# Mutating a nanobody against a Mollicutes carrier protein

The target is a carrier domain-containing protein from Mollicutes, and the surface covered by this nanobody is mostly helical. It combines a hydrophobic patch, rich in leucine, with several acidic side chains and a loop bearing an arginine.

Target sequence: MAIYNQIVKELKSRGAKGNITKDSEFKSLGLDSLDLMDMVVTLEEKLNIRISDDQLLSLRTIDDLLKVIEELQ

Starting nanobody: QGQLVESGGGLVQPGGSLRLSCADAGSTFSISIMAWYRQAPGKERELVARIYANGKANYADFVKGRFTISRDNAKSTLYLQMNSLKPEDTAMYYCARLSFTDEGWQGYWGQGTRVTVSA

Predicted starting complex, target first:
Amino acid sequence: MAIYNQIVKELKSRGAKGNITKDSEFKSLGLDSLDLMDMVVTLEEKLNIRISDDQLLSLRTIDDLLKVIEELQ
Amino acid sequence: QGQLVESGGGLVQPGGSLRLSCADAGSTFSISIMAWYRQAPGKERELVARIYANGKANYADFVKGRFTISRDNAKSTLYLQMNSLKPEDTAMYYCARLSFTDEGWQGYWGQGTRVTVSA
């Protein structure tokens, strides 16, 4: 749950809209590519992980990101 | 989109240097993650270096400070400065672009430029 809350915090700080749930898709949040890239960089730094290009390409929903982060910790 | 074109590969002696370039004719270069991958004969493709739109870079452990990734957003061009080259650096080097679009994350690769390091 702590990782999920951190993801939601980073999304909202960048202007993500609506009621965010684990099933929310990144393309529906109203964020542009730079905002999402910045979120990814911030999460990698704070959690001391590196998300691969293949992992990024697989992301559709918040839950997808949560699972990738859990694999990398 | 096959709009990534690598150049700058060639034959070089151990200890030598090369600078690879990747021209991206697409419109999303400045907001994309860019990367260099390599593939030696009989081996899996592997990440060499990755650079985010804000300029932050990550390197594979085998790089050990020998290579520098950089980008020029005004020219839509990605670079890899390769110093202290070793025979094991011999490979096809590929440029990659990862962009977030209306359809989610999308990846594009170039056709590659060959680097050969031999005495």
């Amino acid at each position: 749950m702590a990782i999920y809350n951190q993801i939601v915090k980073e999304l909202k700080s960048r202007g993500a809209k609506g009621n965010i749930t684990k099933d929310s898709e990144f393309k529906s949040l109203g964020l542009d590519s730079l905002d999402l890239m910045d979120m990814v960089v911030t999460l990698e730094e704070k959690l001391n992980i590196r998300i691969s290009d293949d992992q990024l390409l697989s992301l559709r929903t918040i839950d997808d990101l949560l699972k990738v982060i859990e694999e990398l910790q | 989109q096959g709009q990534l074109v690598e150049s700058g590969g060639g034959l070089v002696q151990p200890g030598g240097s090369l600078r690879l370039s990747c021209a991206d004719a697409g419109s999303t270069f400045s907001i994309s993650i860019m990367a260099w991958y390599r593939q030696a004969p009989g081996k899996e493709r592997e990440l060499v270096a990755r650079i985010y739109a804000n300029g932050k870079a990550n390197y594979a452990d085998f790089v050990k400070g020998r290579f520098t990734i950089s980008r020029d957003n005004a020219k839509s061009t990605l670079y890899l400065q390769m110093n202290s080259l070793k025979p094991e650096d011999t490979a096809m080097y590929y440029c990659a672009r990862l962009s977030f679009t209306d359809e989610g994350w999308q990846g594009y690769w170039g056709q590659g430029t060959r680097v050969t390091v031999s005495a």

All structures and outcomes here come from computation, and none is measured. Numbering is sequential along each chain rather than by an antibody scheme.

At the start, the nanobody's CDR1 rests on target S33, L34 and M37. CDR2 covers target M37 and V41 and meets the target's charged E44, E45, R50 and D53. CDR3 stretches from target F26 and L36 to target L56 and L57. Each variant is made from the running best, initially this starting design, and every mutation is in the nanobody.

1. S99I, in CDR3, is predicted to be helpful. Serine has no stable contact with the target, and isoleucine only grazes target S33, but the backbone of nanobody I31 gains a hydrogen bond to that residue. The benefit may be indirect, with the branched side chain steadying the loops. S99I is carried forward.

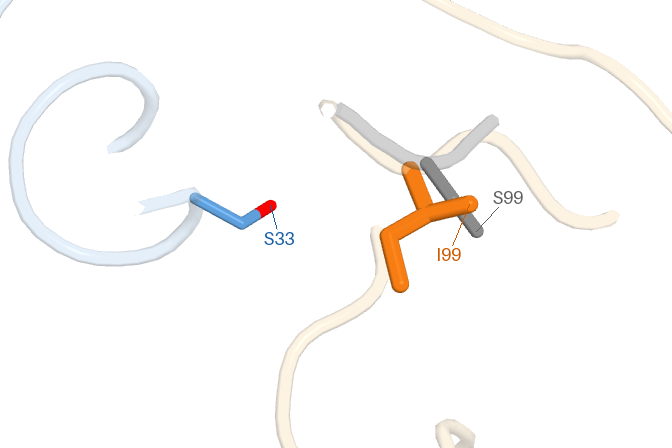
S99I beside target S33, with the old side chain in gray, the new one in orange and target residues in blue. In every panel, a dashed line is a polar contact in that particular model; the text counts only contacts that most of the models share.

2. S32Y, in CDR1, makes a far poorer predicted binder. Serine only brushes target M37, and with tyrosine the complex has no reliable modelled arrangement. A large ring may not fit here, and serine stays.

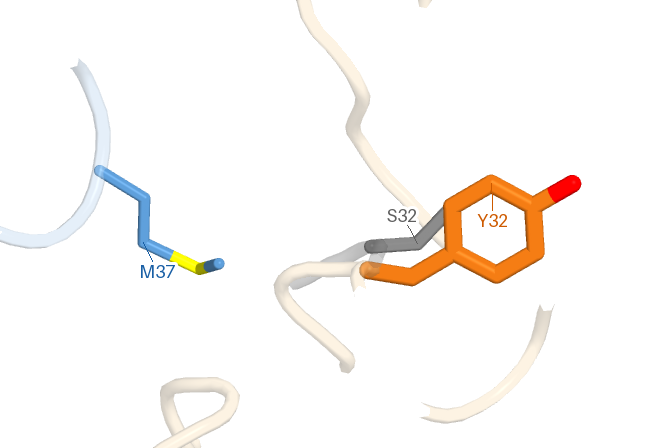
S32Y beside target M37.

3. I31E, also in CDR1, is predicted to be harmless, with no gain either. Both residues lie against target L34 and hydrogen-bond to target S33 through the backbone. That bond needs no particular side chain, which may explain the tolerance. The running best keeps I31.

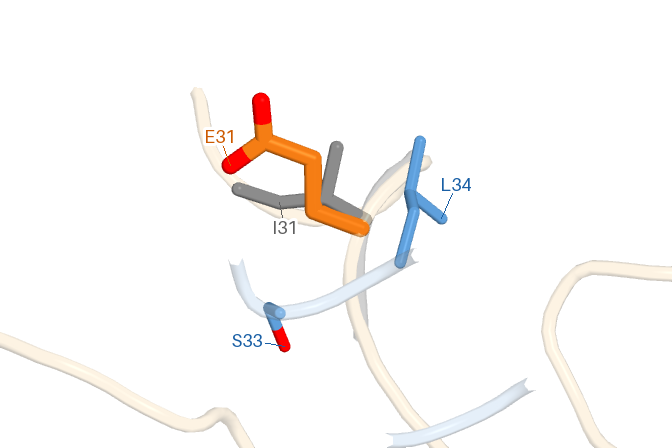
I31E with target S33 and L34.

4. With L98I, in CDR3, computed binding goes up. Leucine touches target D53, L56 and L57, while isoleucine, which branches closer to the backbone, keeps only the D53 contact. The contacts do not explain the gain. L98I joins the running best.

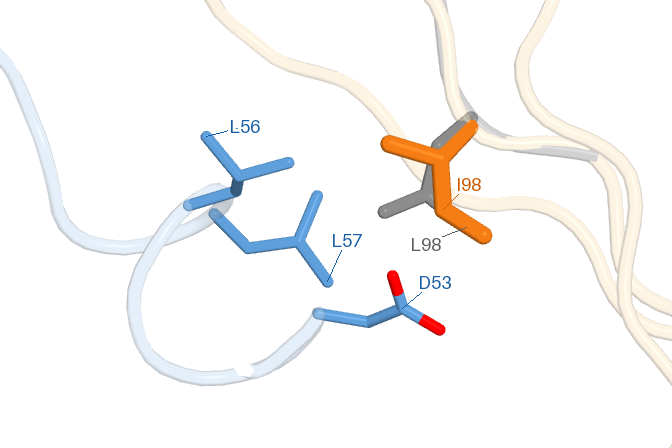
L98I with target D53, L56 and L57.

5. W105F, in CDR3, is disfavored by the calculation. Tryptophan lies on target L36, L56 and L57, and phenylalanine adds target M37 and L59 to these. However, nanobody Y52 and A53 lose contact with target M37, and nanobody I31 loses its backbone hydrogen bond. The smaller ring may settle in at its neighbors' expense, and W105 stays.

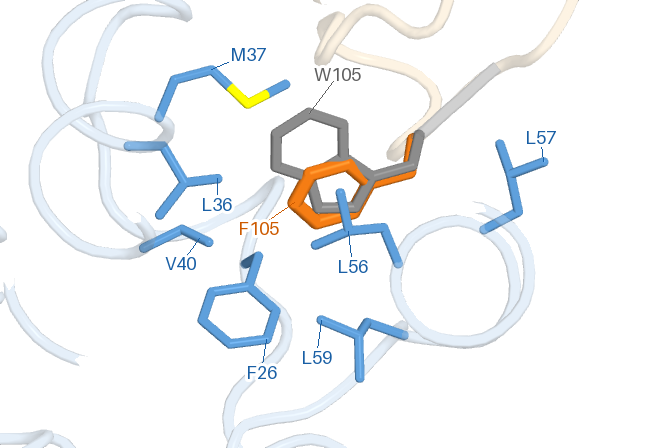
W105F among target L36, M37, L56, L57 and L59.

6. F100Q, in CDR3, is predicted to be very harmful. Glutamine preserves the backbone hydrogen bond to target S33 and the contacts with target S33 and L36, but gives up target F26 and K27. Nanobody I31 also loses its hydrogen bond, and new packing by nanobody K56 does not compensate. A polar amide is probably a poor substitute for a ring on this surface.

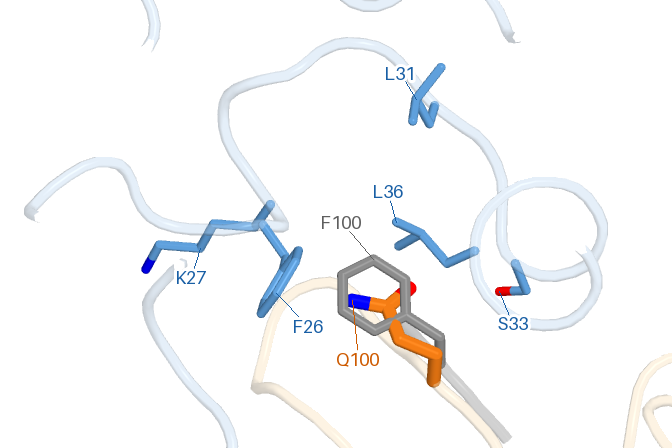
F100Q with target F26, K27, S33 and L36.

7. With R50T, in CDR2, computed binding goes down. The nanobody's arginine forms salt bridges with target E44 and D53, rests against the latter and hydrogen-bonds to the backbone of target I51. Threonine offers only a hydrogen bond to target D53. Nanobody K56 picks up target E44 but comes near the like charge of the target's own R50, which trades its hydrogen bond with nanobody Y59 for one with nanobody N58. The variant is set aside.

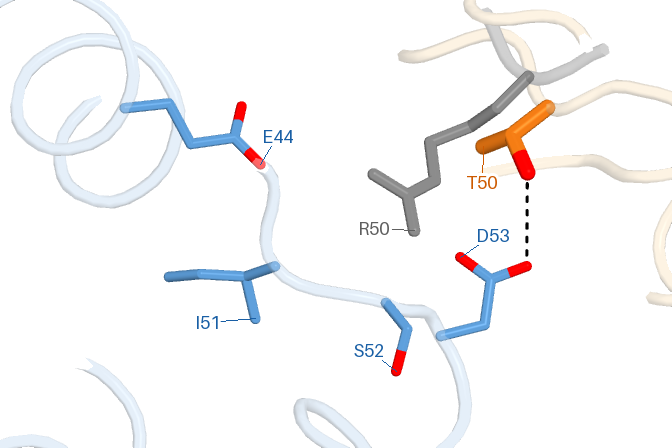
Nanobody R50T with target E44, I51 and D53.

8. R50H, at the same position, gives a better predicted binder. Histidine also gives up arginine's salt bridges, but it both hydrogen-bonds to target D53 and rests against it. Nanobody K56 again pairs with target E44, and nanobody Y52 gains contact with target V40. The contrast with threonine suggests that filling the space beside the aspartate matters more than a positive charge. R50H is carried forward.

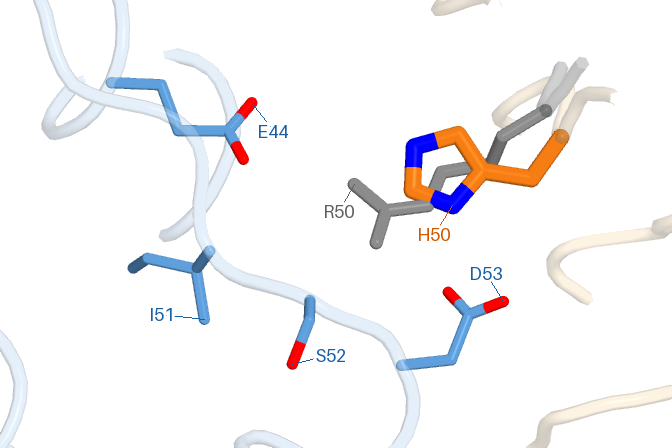
Nanobody R50H with target E44, I51 and D53.

9. Y52A, in CDR2, is strongly disfavored by the calculation. Tyrosine spreads over target M37, V40 and V41 and hydrogen-bonds to target E44, suiting a spot where hydrophobic surface meets charge. A methyl group is unlikely to do either job, and the variant cannot be placed on the target with confidence.

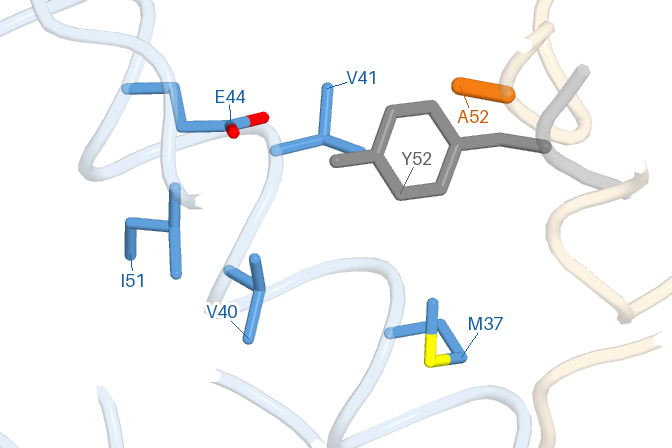
Y52A with target M37, V40, V41 and E44.

10. Y52L is expected to be a much weaker binder. Leucine supplies hydrophobic bulk, yet again no dependable binding geometry emerges. Taken with alanine, this points to a need for tyrosine's flat ring, its hydroxyl or both. Y52 stays.

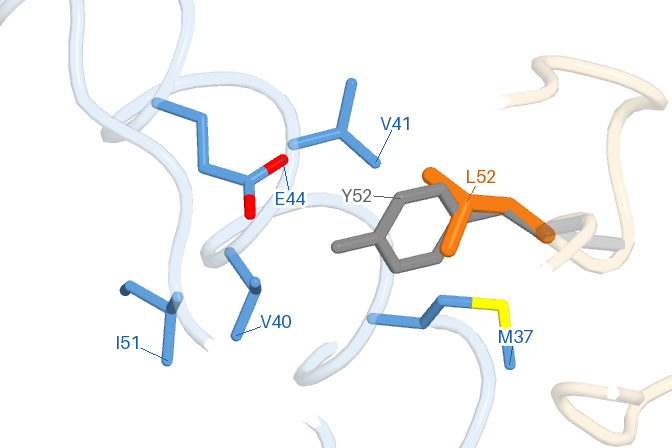
Y52L overlaid on the earlier design's pose, with target M37, V40, V41 and E44.

11. K56S, in CDR2, is predicted to be harmful. Lysine forms a salt bridge with target E44, whereas serine makes no lasting contact. The short, neutral side chain probably lacks both the reach and the charge for this acidic edge.

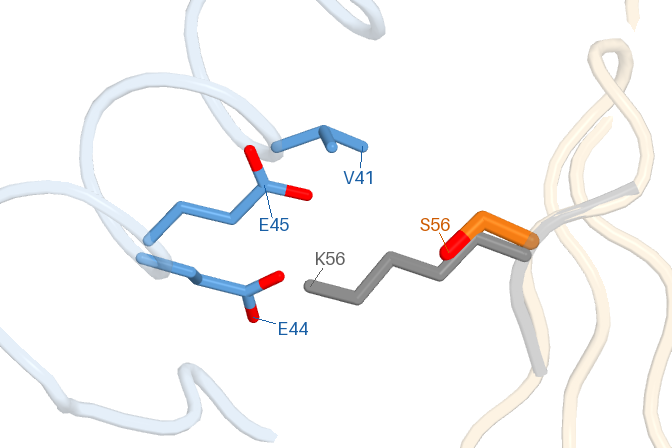
K56S with target V41, E44 and E45.

12. With F100P, computed binding goes down sharply. Like glutamine, proline holds on to target S33 and L36 but loses target F26 and K27. Nanobody I31 and Y52 also shed contacts, although others appear elsewhere. The loss shared by both replacements suggests that the aromatic ring is an anchor, and F100 stays.

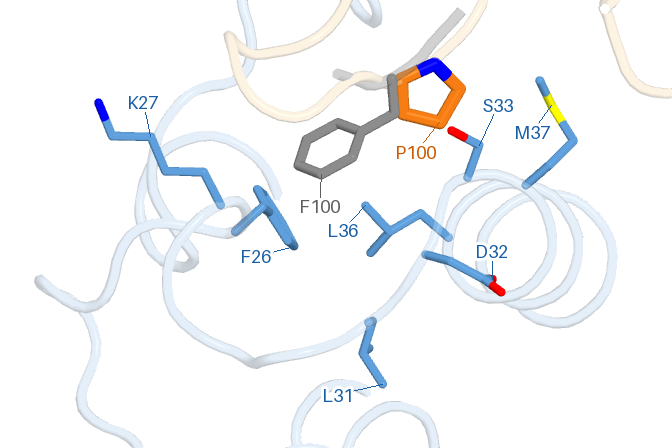
F100P with target F26, K27, S33 and L36.

13. S32Y, now made on the updated running best, is again a far poorer predicted binder. Tyrosine only skims target M37, as serine does, and the backbone hydrogen bond from nanobody I31 to target S33 disappears. The added bulk may disturb CDR1 while contributing no useful contact.

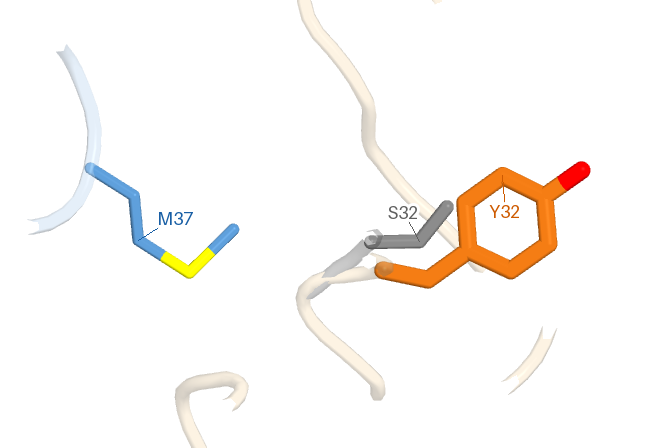
S32Y in the later design, beside target M37.

14. K56Q is disfavored by the calculation. Glutamine exchanges the salt bridge with target E44 for a hydrogen bond to target E45. Nanobody N58 gains a hydrogen bond to target R50, while nanobody Y52 loses target V40. Since a short and a long neutral residue both fall behind lysine, its charge probably matters. K56 stays.

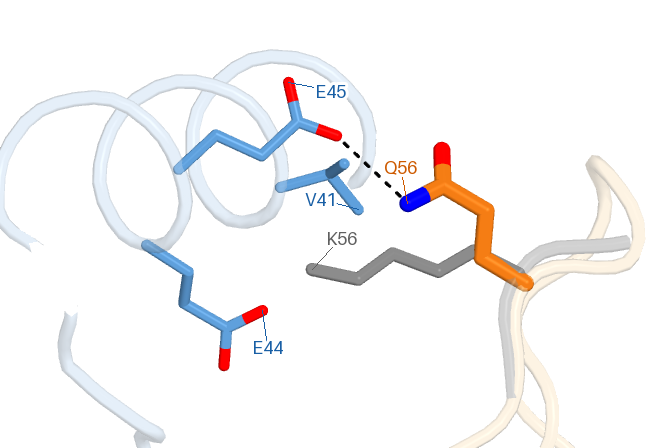
K56Q with target V41, E44 and E45.

15. W105R is predicted to be very harmful. Tryptophan covers target L36, L56 and L57, but the arginine variant has no trustworthy modelled position. A likely reason is the cost of putting a charge against these leucines.

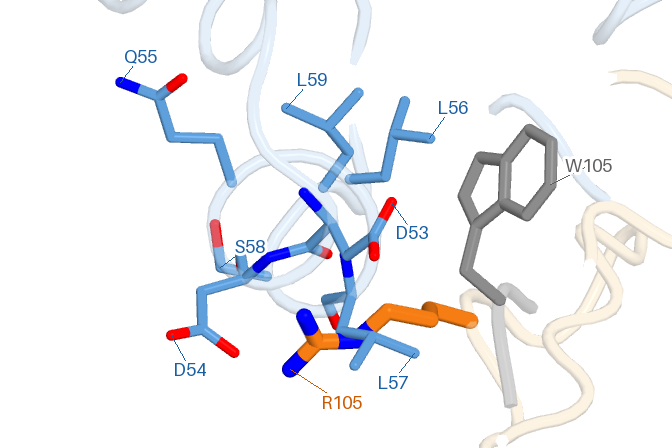
W105R overlaid on the earlier design's pose, with target D53, D54, L56 and L57.

16. W105D is expected to be a much weaker binder. It too lacks a reliable placement, so no new contacts can be read. Aspartate is short and prefers water, and with both signs of charge disfavored, the leucine patch appears to call for a large hydrophobic partner. W105 is retained.

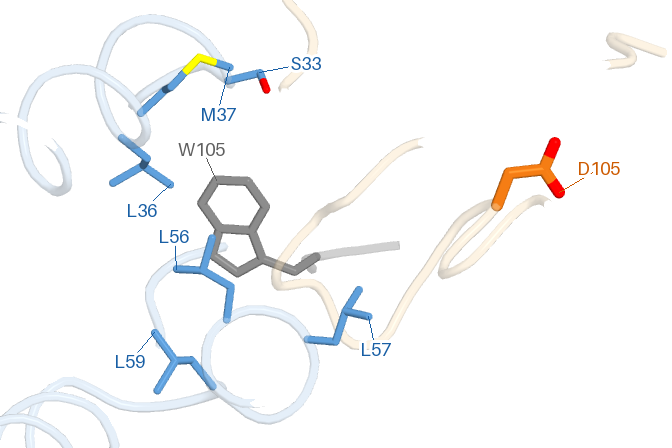
W105D overlaid on the earlier design's pose, with target L36, M37, L56 and L57.

17. N58I, in CDR2, sends computed binding far down. Either side chain lies against target R50, so the visible changes are nearby. Nanobody H50 no longer rests on target D53, nanobody Y52 leaves target V40, and nanobody K56 loses its salt bridge. The branched, nonpolar residue may shift CDR2 as a whole, and N58 stays.

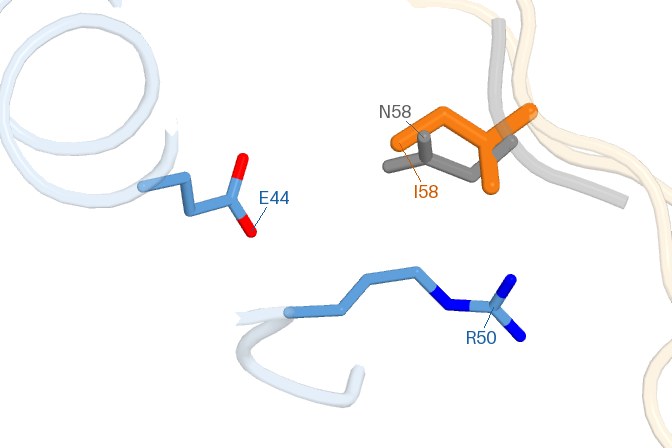
N58I with target E44 and R50.

18. G107R, in CDR3, is favored by the calculation. Glycine hardly reaches target L57, while arginine lies against it and forms a salt bridge with target D54. A long chain with a charged tip seems well suited to a leucine beside an aspartate. Nanobody W105 also gains target M37, though framework Y37 of the nanobody loses its packing against target D53. G107R is kept.

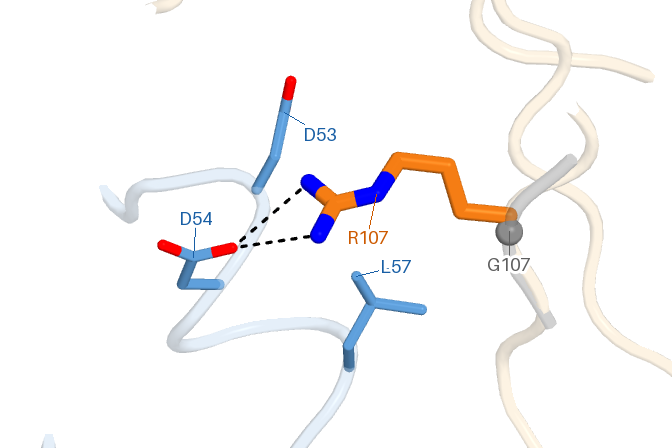
G107R with target D53, D54 and L57.

The best design overall carries R50H, L98I, S99I and G107R. It is a far better predicted binder than the start, and its interface is modelled with confidence.

Final nanobody: QGQLVESGGGLVQPGGSLRLSCADAGSTFSISIMAWYRQAPGKERELVAHIYANGKANYADFVKGRFTISRDNAKSTLYLQMNSLKPEDTAMYYCARIIFTDEGWQRYWGQGTRVTVSA

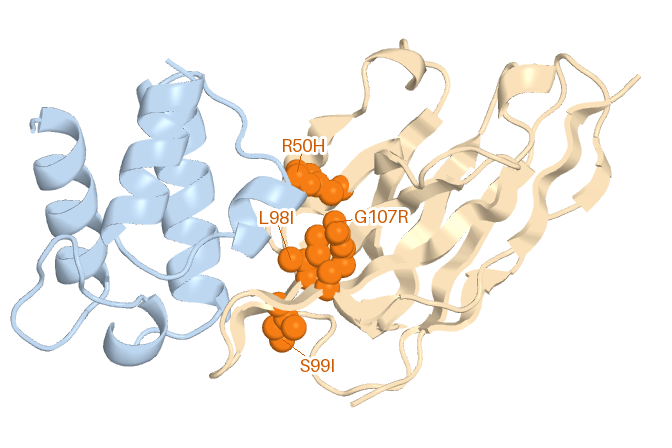
The final complex, with the target in pale blue, the nanobody in pale orange and the side chains that differ from the start as orange spheres.

Against this target, the predictions favor aromatic anchors on the hydrophobic surface. Nanobody F100 covers target F26, K27 and L36; nanobody W105 covers target L36, M37, L56 and L57; and nanobody Y52 covers target M37, V40 and V41 while bonding to target E44. Around them, the calculation favors partners for the acidic residues: lysine at nanobody position 56 for target E44, histidine at 50 for target D53, and arginine at 107 for target D54. Isoleucine is preferred at nanobody positions 98 and 99, for less evident reasons, and position 31 tolerates glutamate.

The changes to avoid in the nanobody, according to the predictions, are shrinking the aromatic anchors, placing a charge at 105, neutralizing 56 and cutting 50 down to threonine. Even modest contact positions can be sensitive, since tyrosine at 32 and isoleucine at 58 each carry a large computed cost.